The target is an ERF family protein from Alcaligenaceae.

Target sequence: MSQIHAAMLAIMTDVAREGISKSTYNKDQKFHYRGIEAAMNTMAGILIRHRVLVLPRYSEIQDKDKPTKSGGSMEYVKVKGLFTFMSADDGSTVEAEFFGEGCDVSDKATTKAQSVAFRTALFQTFVVPTMAIDPEGDEAGEDETVSQETQELLDRAQGHAEKGLDAYREFFSGLTKEQRHAIGSQHDEFKRIAEGAGS

Starting minibinder sequence: GDDDFDFDFDDDDFYVDGREKKPFARNHYRILLAIARNGEVAEDDILDLLDFMADNADLYAPIFGDEDDFLKFVEKVKNGIKRIFRR

Co-folded model of the target and the binder:
């Protein structure tokens, strides 16, 4: 008797109910969560409750440099993740494949791609409602690839950063909340580039 | 390999808001069918979850485009689940 399938249905059921509960009880505080991180912590608790392990295996399918308009470069990585969901009780499994993409001006593109693939695997497999995730935290939802709009935004950020700190700060101050979120942790790296470029 | 007789969907069934979301929606469908086929779970446990999701379509619609696309997805999955349990 395979236990993984019943466990996965129980997880999906708990995700649906806990997503609704969190949205109801923490309506104002949703804007204070760090989006993806809070959702991932909730998922970890539910997986532990149902004794399901998630075993990722990544393979890199693209790794290339993308030029920016200012003449700099940004690394683009795409990975495929094979995710094995295993019952700790009997070792039964279900597998699914997901992709992740990352762009980075330094050395974090692969790690970002892997994190996106893992997040995608959990959210898509267990149908996490994206409305329960604070959009200020990160990118969330069913399409975890780096969108064309996000790629173009990162290219623009790189270009302004290479012109100096004043140019980058002016660019960043003009962004929408969603655009600042899409830049995410790369903001610190763009600031470092801008400081090195002088003015 | 997946069992081809359980794919009642074609590529257009995974179309969301003008963009192809086939791997995303297809992964959900494949996993739910695997649960129905192999999990020794009650049909109603799966259908109740799907009904809950449909009743809360505004929470799930961003995953699938709009509410109409999401509700079409849910109905197609429910029909597949019902066929598995009738076999």
């Amino acid at each position: 008797m395979s236990q993984i399938h019943a466990a996965m249905l129980a997880i999906m059921t708990d995700v649906a109910r806990e997503g609704i509960s969190k949205s109801t009880y923490n309506k104002d505080q949703k804007f204070h969560y760090r989006g993806i991180e809070a959702a991932m912590n909730t998922m970890a608790g539910i997986l532990i409750r149902h004794r399901v392990l998630v075993l990722p295996r990544y393979s890199e399918i693209q790794d290339k440099d993308k030029p920016t308009k200012s003449g700099g470069s940004m690394e683009y990585v795409k990975v495929k993740g094979l995710f094995t969901f295993m019952s700790a009780d009997d070792g039964s499994t279900v597998e699914a494949e997901f992709f992740g993409e990352g762009c980075d001006v330094s050395d974090k593109a692969t790690t970002k791609a892997q994190s996106v693939a893992f997040r995608t695997a959990l959210f898509q497999t267990f149908v996490v409602p994206t409305m329960a995730i604070d959009p200020e935290g990160d990118e969330a939802g069913e399409d975890e690839t780096v969108s064309q709009e996000t790629q173009e935004l990162l290219d623009r950020a790189q270009g302004h950063a290479e012109k100096g700190l004043d140019a980058y700060r002016e660019f960043f101050s003009g962004l929408t909340k969603e655009q600042r979120h899409a830049i995410g942790s790369q903001h610190d790296e763009f600031k470092r580039i801008a400081e090195g470029a002088g003015s | 390999g997946d069992d081809d007789f359980d794919f009642d969907f074609d590529d257009d069934d995974f179309y969301v808001d003008g963009r192809e979301k086939k791997p995303f929606a297809r992964n959900h469908y494949r996993i739910l069918l695997a649960i129905a086929r192999n999990g020794e779970v009650a049909e109603d446990d799966i259908l109740d979850l799907l009904d809950f999701m449909a009743d809360n379509a505004d929470l799930y619609a961003p995953i699938f485009g709009d509410e109409d696309d999401f509700l079409k997805f849910v109905e197609k999955v429910k029909n597949g689940i019902k066929r598995i349990f009738r076999r």

Every structure and binding outcome described here is a computational prediction, not a measurement.

## Mutant 1: positions 28 and 38

The edits are H to A at position 28 and N to D at position 38. By the model, this mutant is about as likely to bind as the starting design.

In the binder's first helix, H28 rests against the target's V127, whereas the small A28 only grazes V127 and Q124. D38 keeps N38's contact with the target's H5 and adds a hydrogen bond to it, while binder I35 loses the target's M12. The polar gain may offset the lost packing. Neither edit is kept.

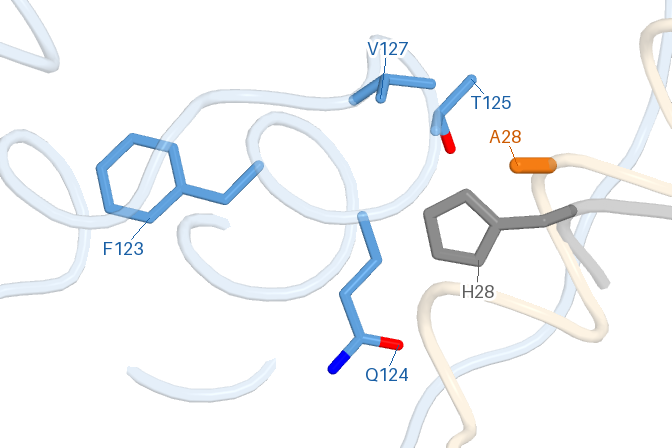
H to A at position 28 near target Q124 and V127, with the old side chain gray, the new one orange and target residues blue. Throughout, dashed lines are the polar contacts of just the one model drawn; the discussion ignores those that don't recur across predictions.

## Mutant 2: positions 31 and 52

Changing I to L at position 31 and F to L at position 52 makes the design more likely to bind, by the model.

In the first helix, I31 touches the target's M12 and T125, and L31 keeps only M12. In the second helix, F52 lies against the target's A16 and I20, and L52 keeps only I20. Binder L32 also loses M12. The contacts alone do not explain the gain, though leucine may fit these greasy surfaces more comfortably. Both edits go forward in what is now the best design so far.

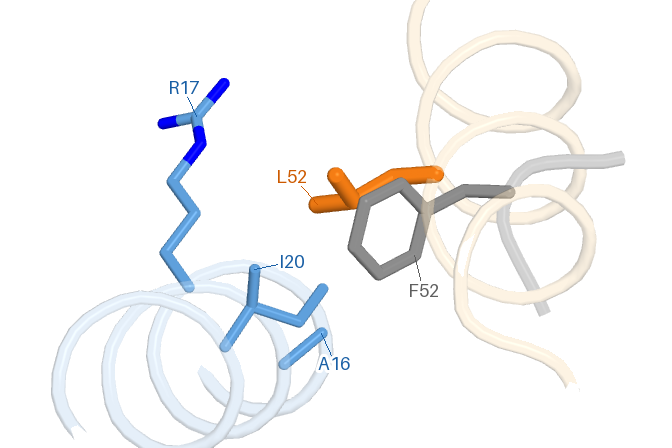
F to L at position 52, beside target A16, R17 and I20.

## Mutant 3: positions 34 and 52

This mutant has A to V at position 34 and L to F at position 52. The model finds it less likely to bind than the best design so far.

Position 34, in the first helix, only brushes the target's H5 with either side chain. The restored F52 sits on the target's A16 instead of I20. Binder L32 regains the target's M12 and binder N38 forms a hydrogen bond to H5, without making up the loss. Together with mutant 2, this suggests that leucine suits position 52 better, although V34 could also be responsible. Both edits are dropped.

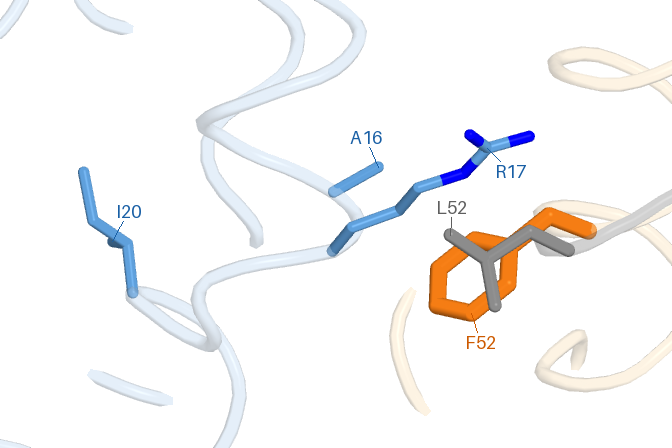
L to F at position 52, beside target A16, R17 and I20.

## Mutant 4: positions 24 and 60

With F to S at position 24 and Y to S at position 60, predicted binding becomes less likely.

F24 in the first helix covers the target's Q124 and V127, and Y60 in the third covers V127 and P129. S24 retains only Q124, and S60 scarcely reaches its partners. The binder shifts, with its H28 and N56 forming hydrogen bonds to the target backbone at T125 and A16, and its L32 meeting M12. These gains apparently cannot replace aromatic rings over a nonpolar loop. The edits are discarded.

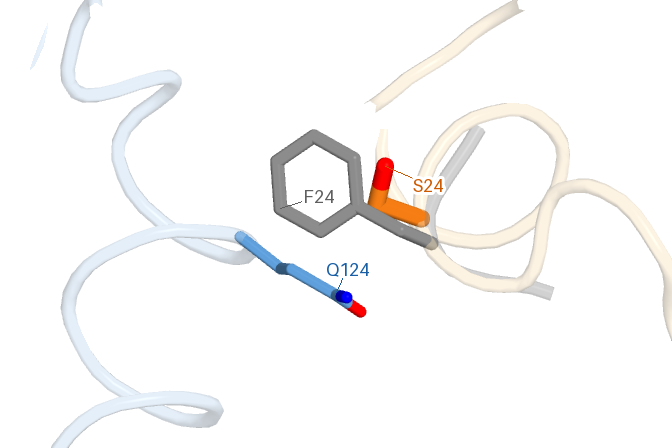
F to S at position 24 near target Q124, with the old binder laid onto the new pose.

## Mutant 5: positions 45 and 46

Here the edits are D to A at position 45 and I to L at position 46. The mutant is far less likely to bind, by the model.

Both sites lie in the second helix, where I46 presses on the target's L9 and D45 just skims it. The mutant has no reliable predicted placement, so its contacts are unknown. Leucine branches farther from the backbone than isoleucine and may fit L9 poorly, but losing the aspartate could matter too. Neither edit stays.

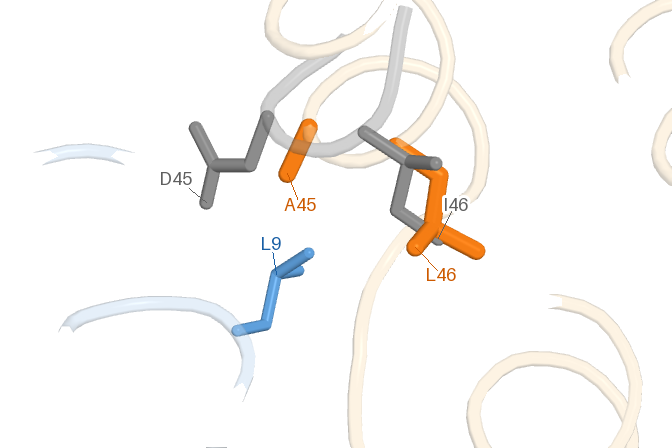
I to L at position 46 and D to A at position 45, next to target L9.

## Mutant 6: positions 40 and 49

Replacing E with L at position 40 and L with F at position 49 leaves the design much less likely to bind in the model.

Beforehand, the binder's loop residue E40 lies against the target's M1, and L49 in the second helix meets the target's M12. Afterwards, the model cannot place the binder with confidence. A rigid phenyl ring may crowd the target helix around M12, though the edit at 40 cannot be ruled out. Both are set aside.

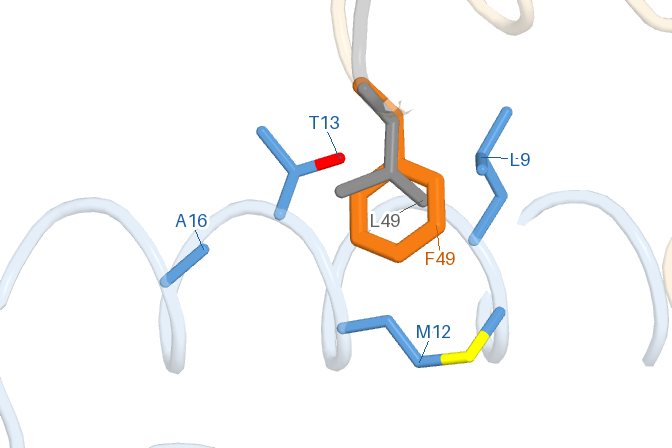
L to F at position 49, facing target L9, M12, T13 and A16.

## Mutant 7: positions 31 and 60

The mutant carries L to D at position 31 and Y to K at position 60. Its predicted chance of binding falls sharply.

Binder L31 normally meets the target's M12, and binder Y60 covers V127 and P129. No dependable arrangement emerges for the mutant. Each edit puts a charge against nonpolar side chains, where giving up surrounding water is costly, so either could account for the fall. Neither is carried forward.

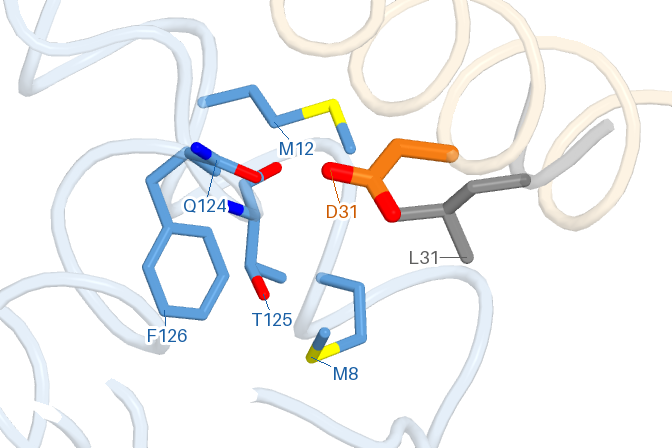
L to D at position 31 near target M8, M12 and T125, with the mutant laid onto the earlier design's pose.

## Mutant 8: positions 31 and 52

The edits are L to V at position 31 and L to R at position 52. By the model, binding is far less likely.

The binder's L31 and L52 contact the target's M12 and I20 respectively, and without them the binder's position is uncertain. Valine is still hydrophobic, but shorter and less favorable in a helix, while arginine brings a charge to the greasy I20. Their effects cannot be separated, and both leucines remain.

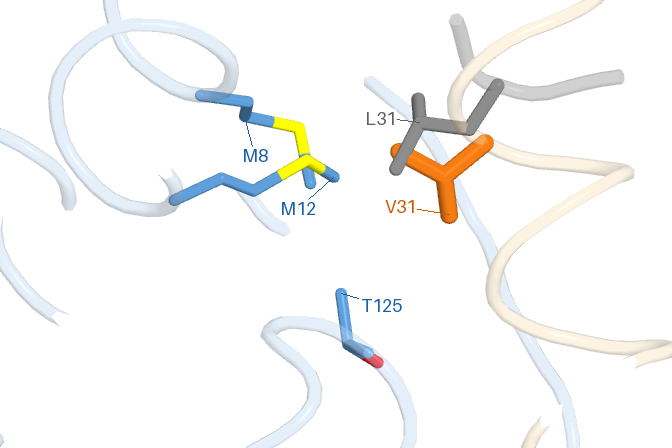
L to V at position 31, near target M8, M12 and T125.

## Mutant 9: positions 16 and 17

With V to F at position 16 and D to M at position 17, the model rates the design more likely to bind.

Neither of these binder loop positions touches the target consistently, before or after. The differences appear elsewhere: binder L31 adds the target's M8, L32 regains M12, and F64 reaches V127. The larger nonpolar side chains may alter how the binder's own fold settles, improving the interface indirectly. This mutant becomes the best design so far, with both edits kept.

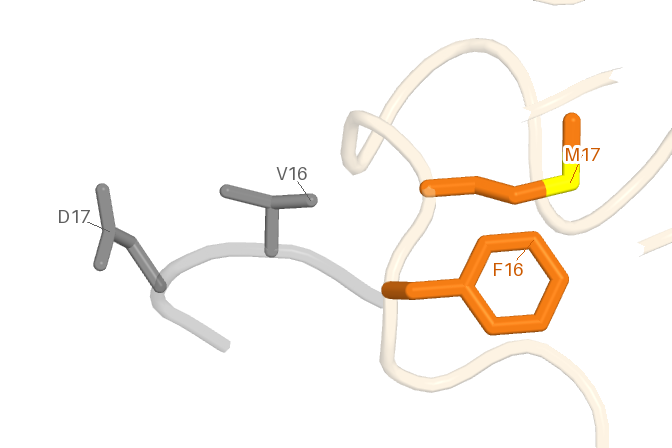
V to F at position 16 and D to M at position 17, with the old binder laid onto the new pose and no target residue close enough to draw.

## Mutant 10: positions 59 and 63

Changing L to M at position 59 and I to F at position 63 leaves the predicted likelihood of binding about the same.

In the third helix, M59 keeps L59's contact with the target's I20 but trades S23 for P129. I63 only skirts the target loop from V127 to T130, whereas F63 settles against Q124, V127 and V128. Binder L52 gains the target's A16, but binder F64 loses V127, so the packing seems redistributed more than improved. The edits are not retained.

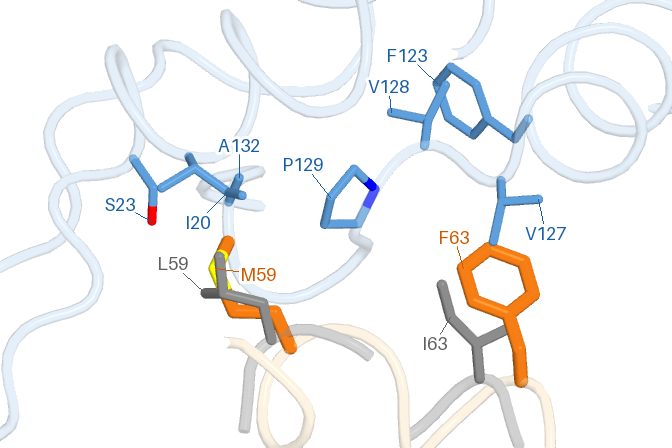
L to M at position 59 and I to F at position 63, near target I20, S23, V127, V128 and P129.

## Mutant 11: positions 40 and 49

This mutant combines E to A at position 40 with L to Q at position 49. It is less likely to bind, by the model.

A40 still touches the target's M1. Q49 keeps the target's M12, adds L9, and hydrogen bonds to T13 and the M12 backbone, while binder N38 gains a hydrogen bond to H5. However, binder I35 loses M12 and binder I46 loses L9. The new polar contacts may not repay the disturbed hydrophobic packing, and removing E40's charge could contribute. Both edits are dropped.

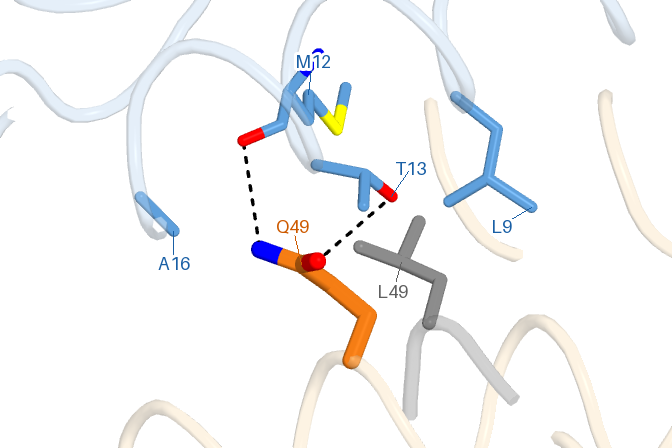
L to Q at position 49, facing target L9, M12, T13 and A16.

## Mutant 12: positions 35 and 46

The edits are I to W at position 35 and I to L at position 46. The model judges this mutant much less likely to bind.

Binder I35, in the first helix, nestles among the target's H5, L9 and M12, and binder I46 also meets L9. The prediction gives no trustworthy view of the new contacts. Tryptophan may be too bulky here, but L46 also appears in mutant 5, which fares similarly, so W35 cannot take the blame alone. Both isoleucines stay.

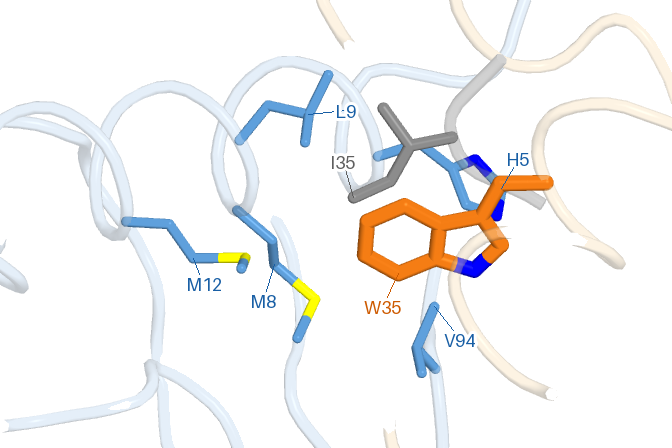
I to W at position 35, among target H5, M8, L9, M12 and V94.

## Mutant 13: positions 31 and 45

With L to Q at position 31 and D to F at position 45, binding is predicted to be far less likely.

Binder L31 lies against the target's M8 and M12, while binder D45 sits at the edge of L9. The model finds no convincing placement for the mutant. A polar amide probably suits the methionines poorly. Yet this mutant, like mutant 5, also removes D45, which may matter more than its faint contact suggests. Neither edit is kept.

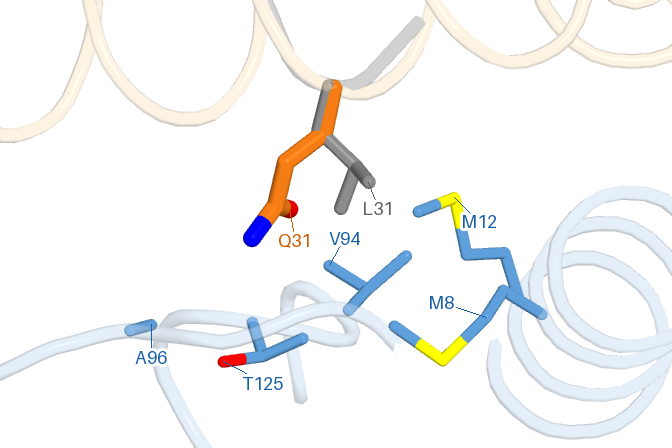
L to Q at position 31 near target M8, M12 and V94, with the mutant laid onto the earlier design's pose.

## Mutant 14: positions 15 and 77

Changing Y to L at position 15 and V to A at position 77 yields a mutant that is more likely to bind, by the model.

Position 15 is in a binder loop and position 77 in its fourth helix, and neither has a lasting target contact in either design. At the interface, binder L32 loses the target's M12, which does not explain the gain. An effect on the binder's own fold is plausible, as alanine favors helices more than valine does. Both edits join the best design so far.

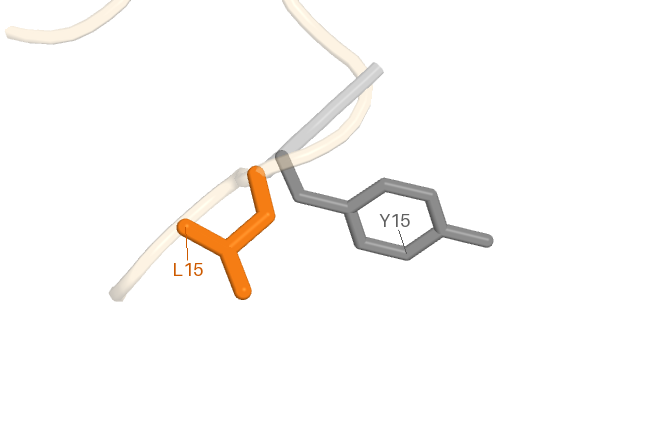
Y to L at position 15, with no target residue close enough to draw.

## Mutant 15: positions 18 and 63

The edits are G to S at position 18 and I to F at position 63. The model sees essentially no change in the likelihood of binding.

Binder loop position 18 makes no stable target contact either way. I63 touches the target's P129, whereas F63 spreads across F123, Q124, V127, V128 and T130. As in mutant 10, binder F64 loses V127, suggesting that the neighboring rings compete for the same surface. The best design so far is unchanged.

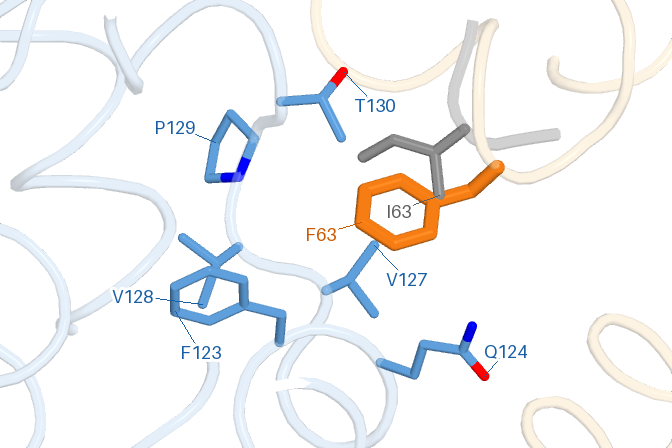
I to F at position 63, against target F123, Q124 and the loop from V127 to T130.

## Mutant 16: positions 24 and 46

Substituting F to H at position 24 and I to V at position 46 makes the design less likely to bind in the model.

H24 keeps the target's Q124 but loses V127, just as S24 does in mutant 4. V46 still meets the target's L9, and binder L59 takes over the target's M131 from binder P62. A smaller, more polar ring at 24 and a shorter side chain at 46 probably bury less nonpolar surface. Both edits are discarded.

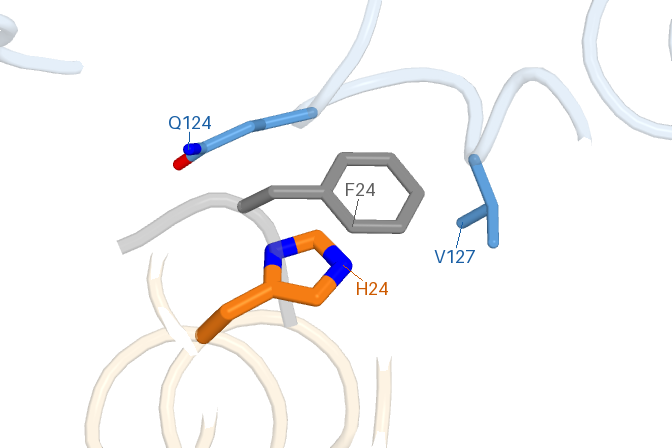
F to H at position 24 near target Q124 and V127, with the old binder laid onto the new pose.

## Mutant 17: positions 56 and 60

This mutant has N to D at position 56 and Y to R at position 60. By the model, it is far less likely to bind.

The binder's loop residue N56 rests on the target's I20, but D56 only grazes S21. Binder L52 also leaves I20 for the target's R17. R60 preserves the contacts with the target's V127 and P129 and hydrogen bonds to the V127 backbone, and binder L59 gains P129. Even so, new charges beside nonpolar patches and lost packing on I20 seem to outweigh these additions. Neither edit is kept.

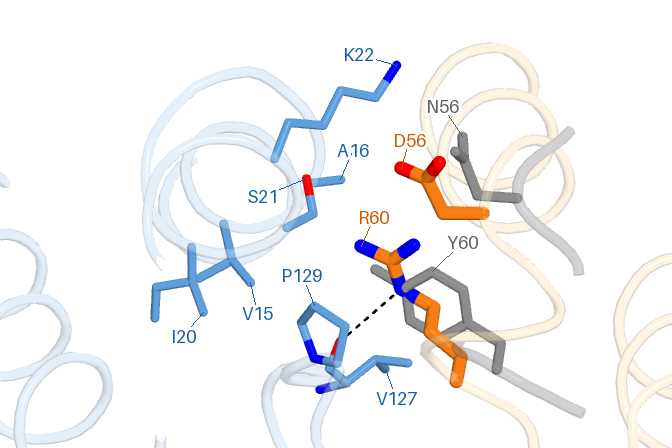
Y to R at position 60 and N to D at position 56, near target I20, S21, V127 and P129.

## The best design and what the target wants

The overall best is mutant 14. It carries L15, F16, M17, L31, L52 and A77, has a confidently predicted interface, and is far more likely to bind than the starting design, by the model.

Final sequence: GDDDFDFDFDDDDFLFMGREKKPFARNHYRLLLAIARNGEVAEDDILDLLDLMADNADLYAPIFGDEDDFLKFVEKAKNGIKRIFRR

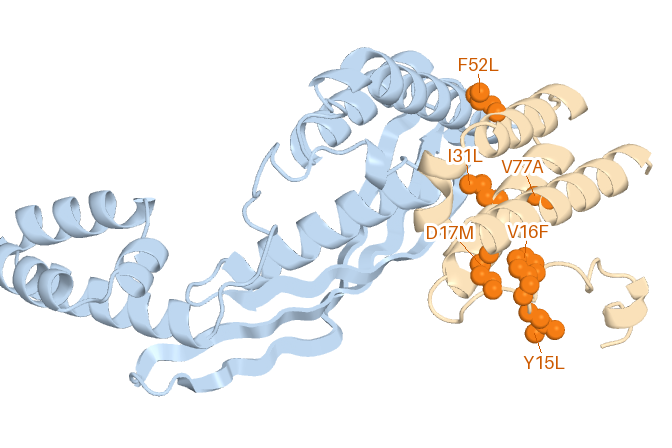
The final complex, with the target pale blue, the binder pale orange and side chains that differ from the start shown as orange spheres.

The predictions favor a mostly hydrophobic binder face, although edits always come in pairs here, so individual preferences are inferred. Along the target's first helix, they favor medium-sized aliphatic side chains: binder L31 on M8 and M12, I35 on H5, L9 and M12, V41 on A6 and L9, I46 on L9, L49 on M12, and L52 and L59 on I20. Over the target's V127 and P129, they favor aromatic cover from binder F24, Y60 and F64, supported by M53 and I63. Polar residues fit at the margins, with binder E40 by the target's M1, N38 by H5 and N56 by I20.

The predictions disfavor mutants with charged or polar replacements at binder positions 24, 31, 49, 52 or 60, large rings at 35 or 49, valine at 31, or substitutes for D45 and I46. Extra hydrogen bonds or a wider footprint at position 63 do not by themselves make predicted binding more likely. Away from the interface, the predictions favor the pairs F16 with M17 and L15 with A77, perhaps because they help the binder hold its hydrophobic face in shape.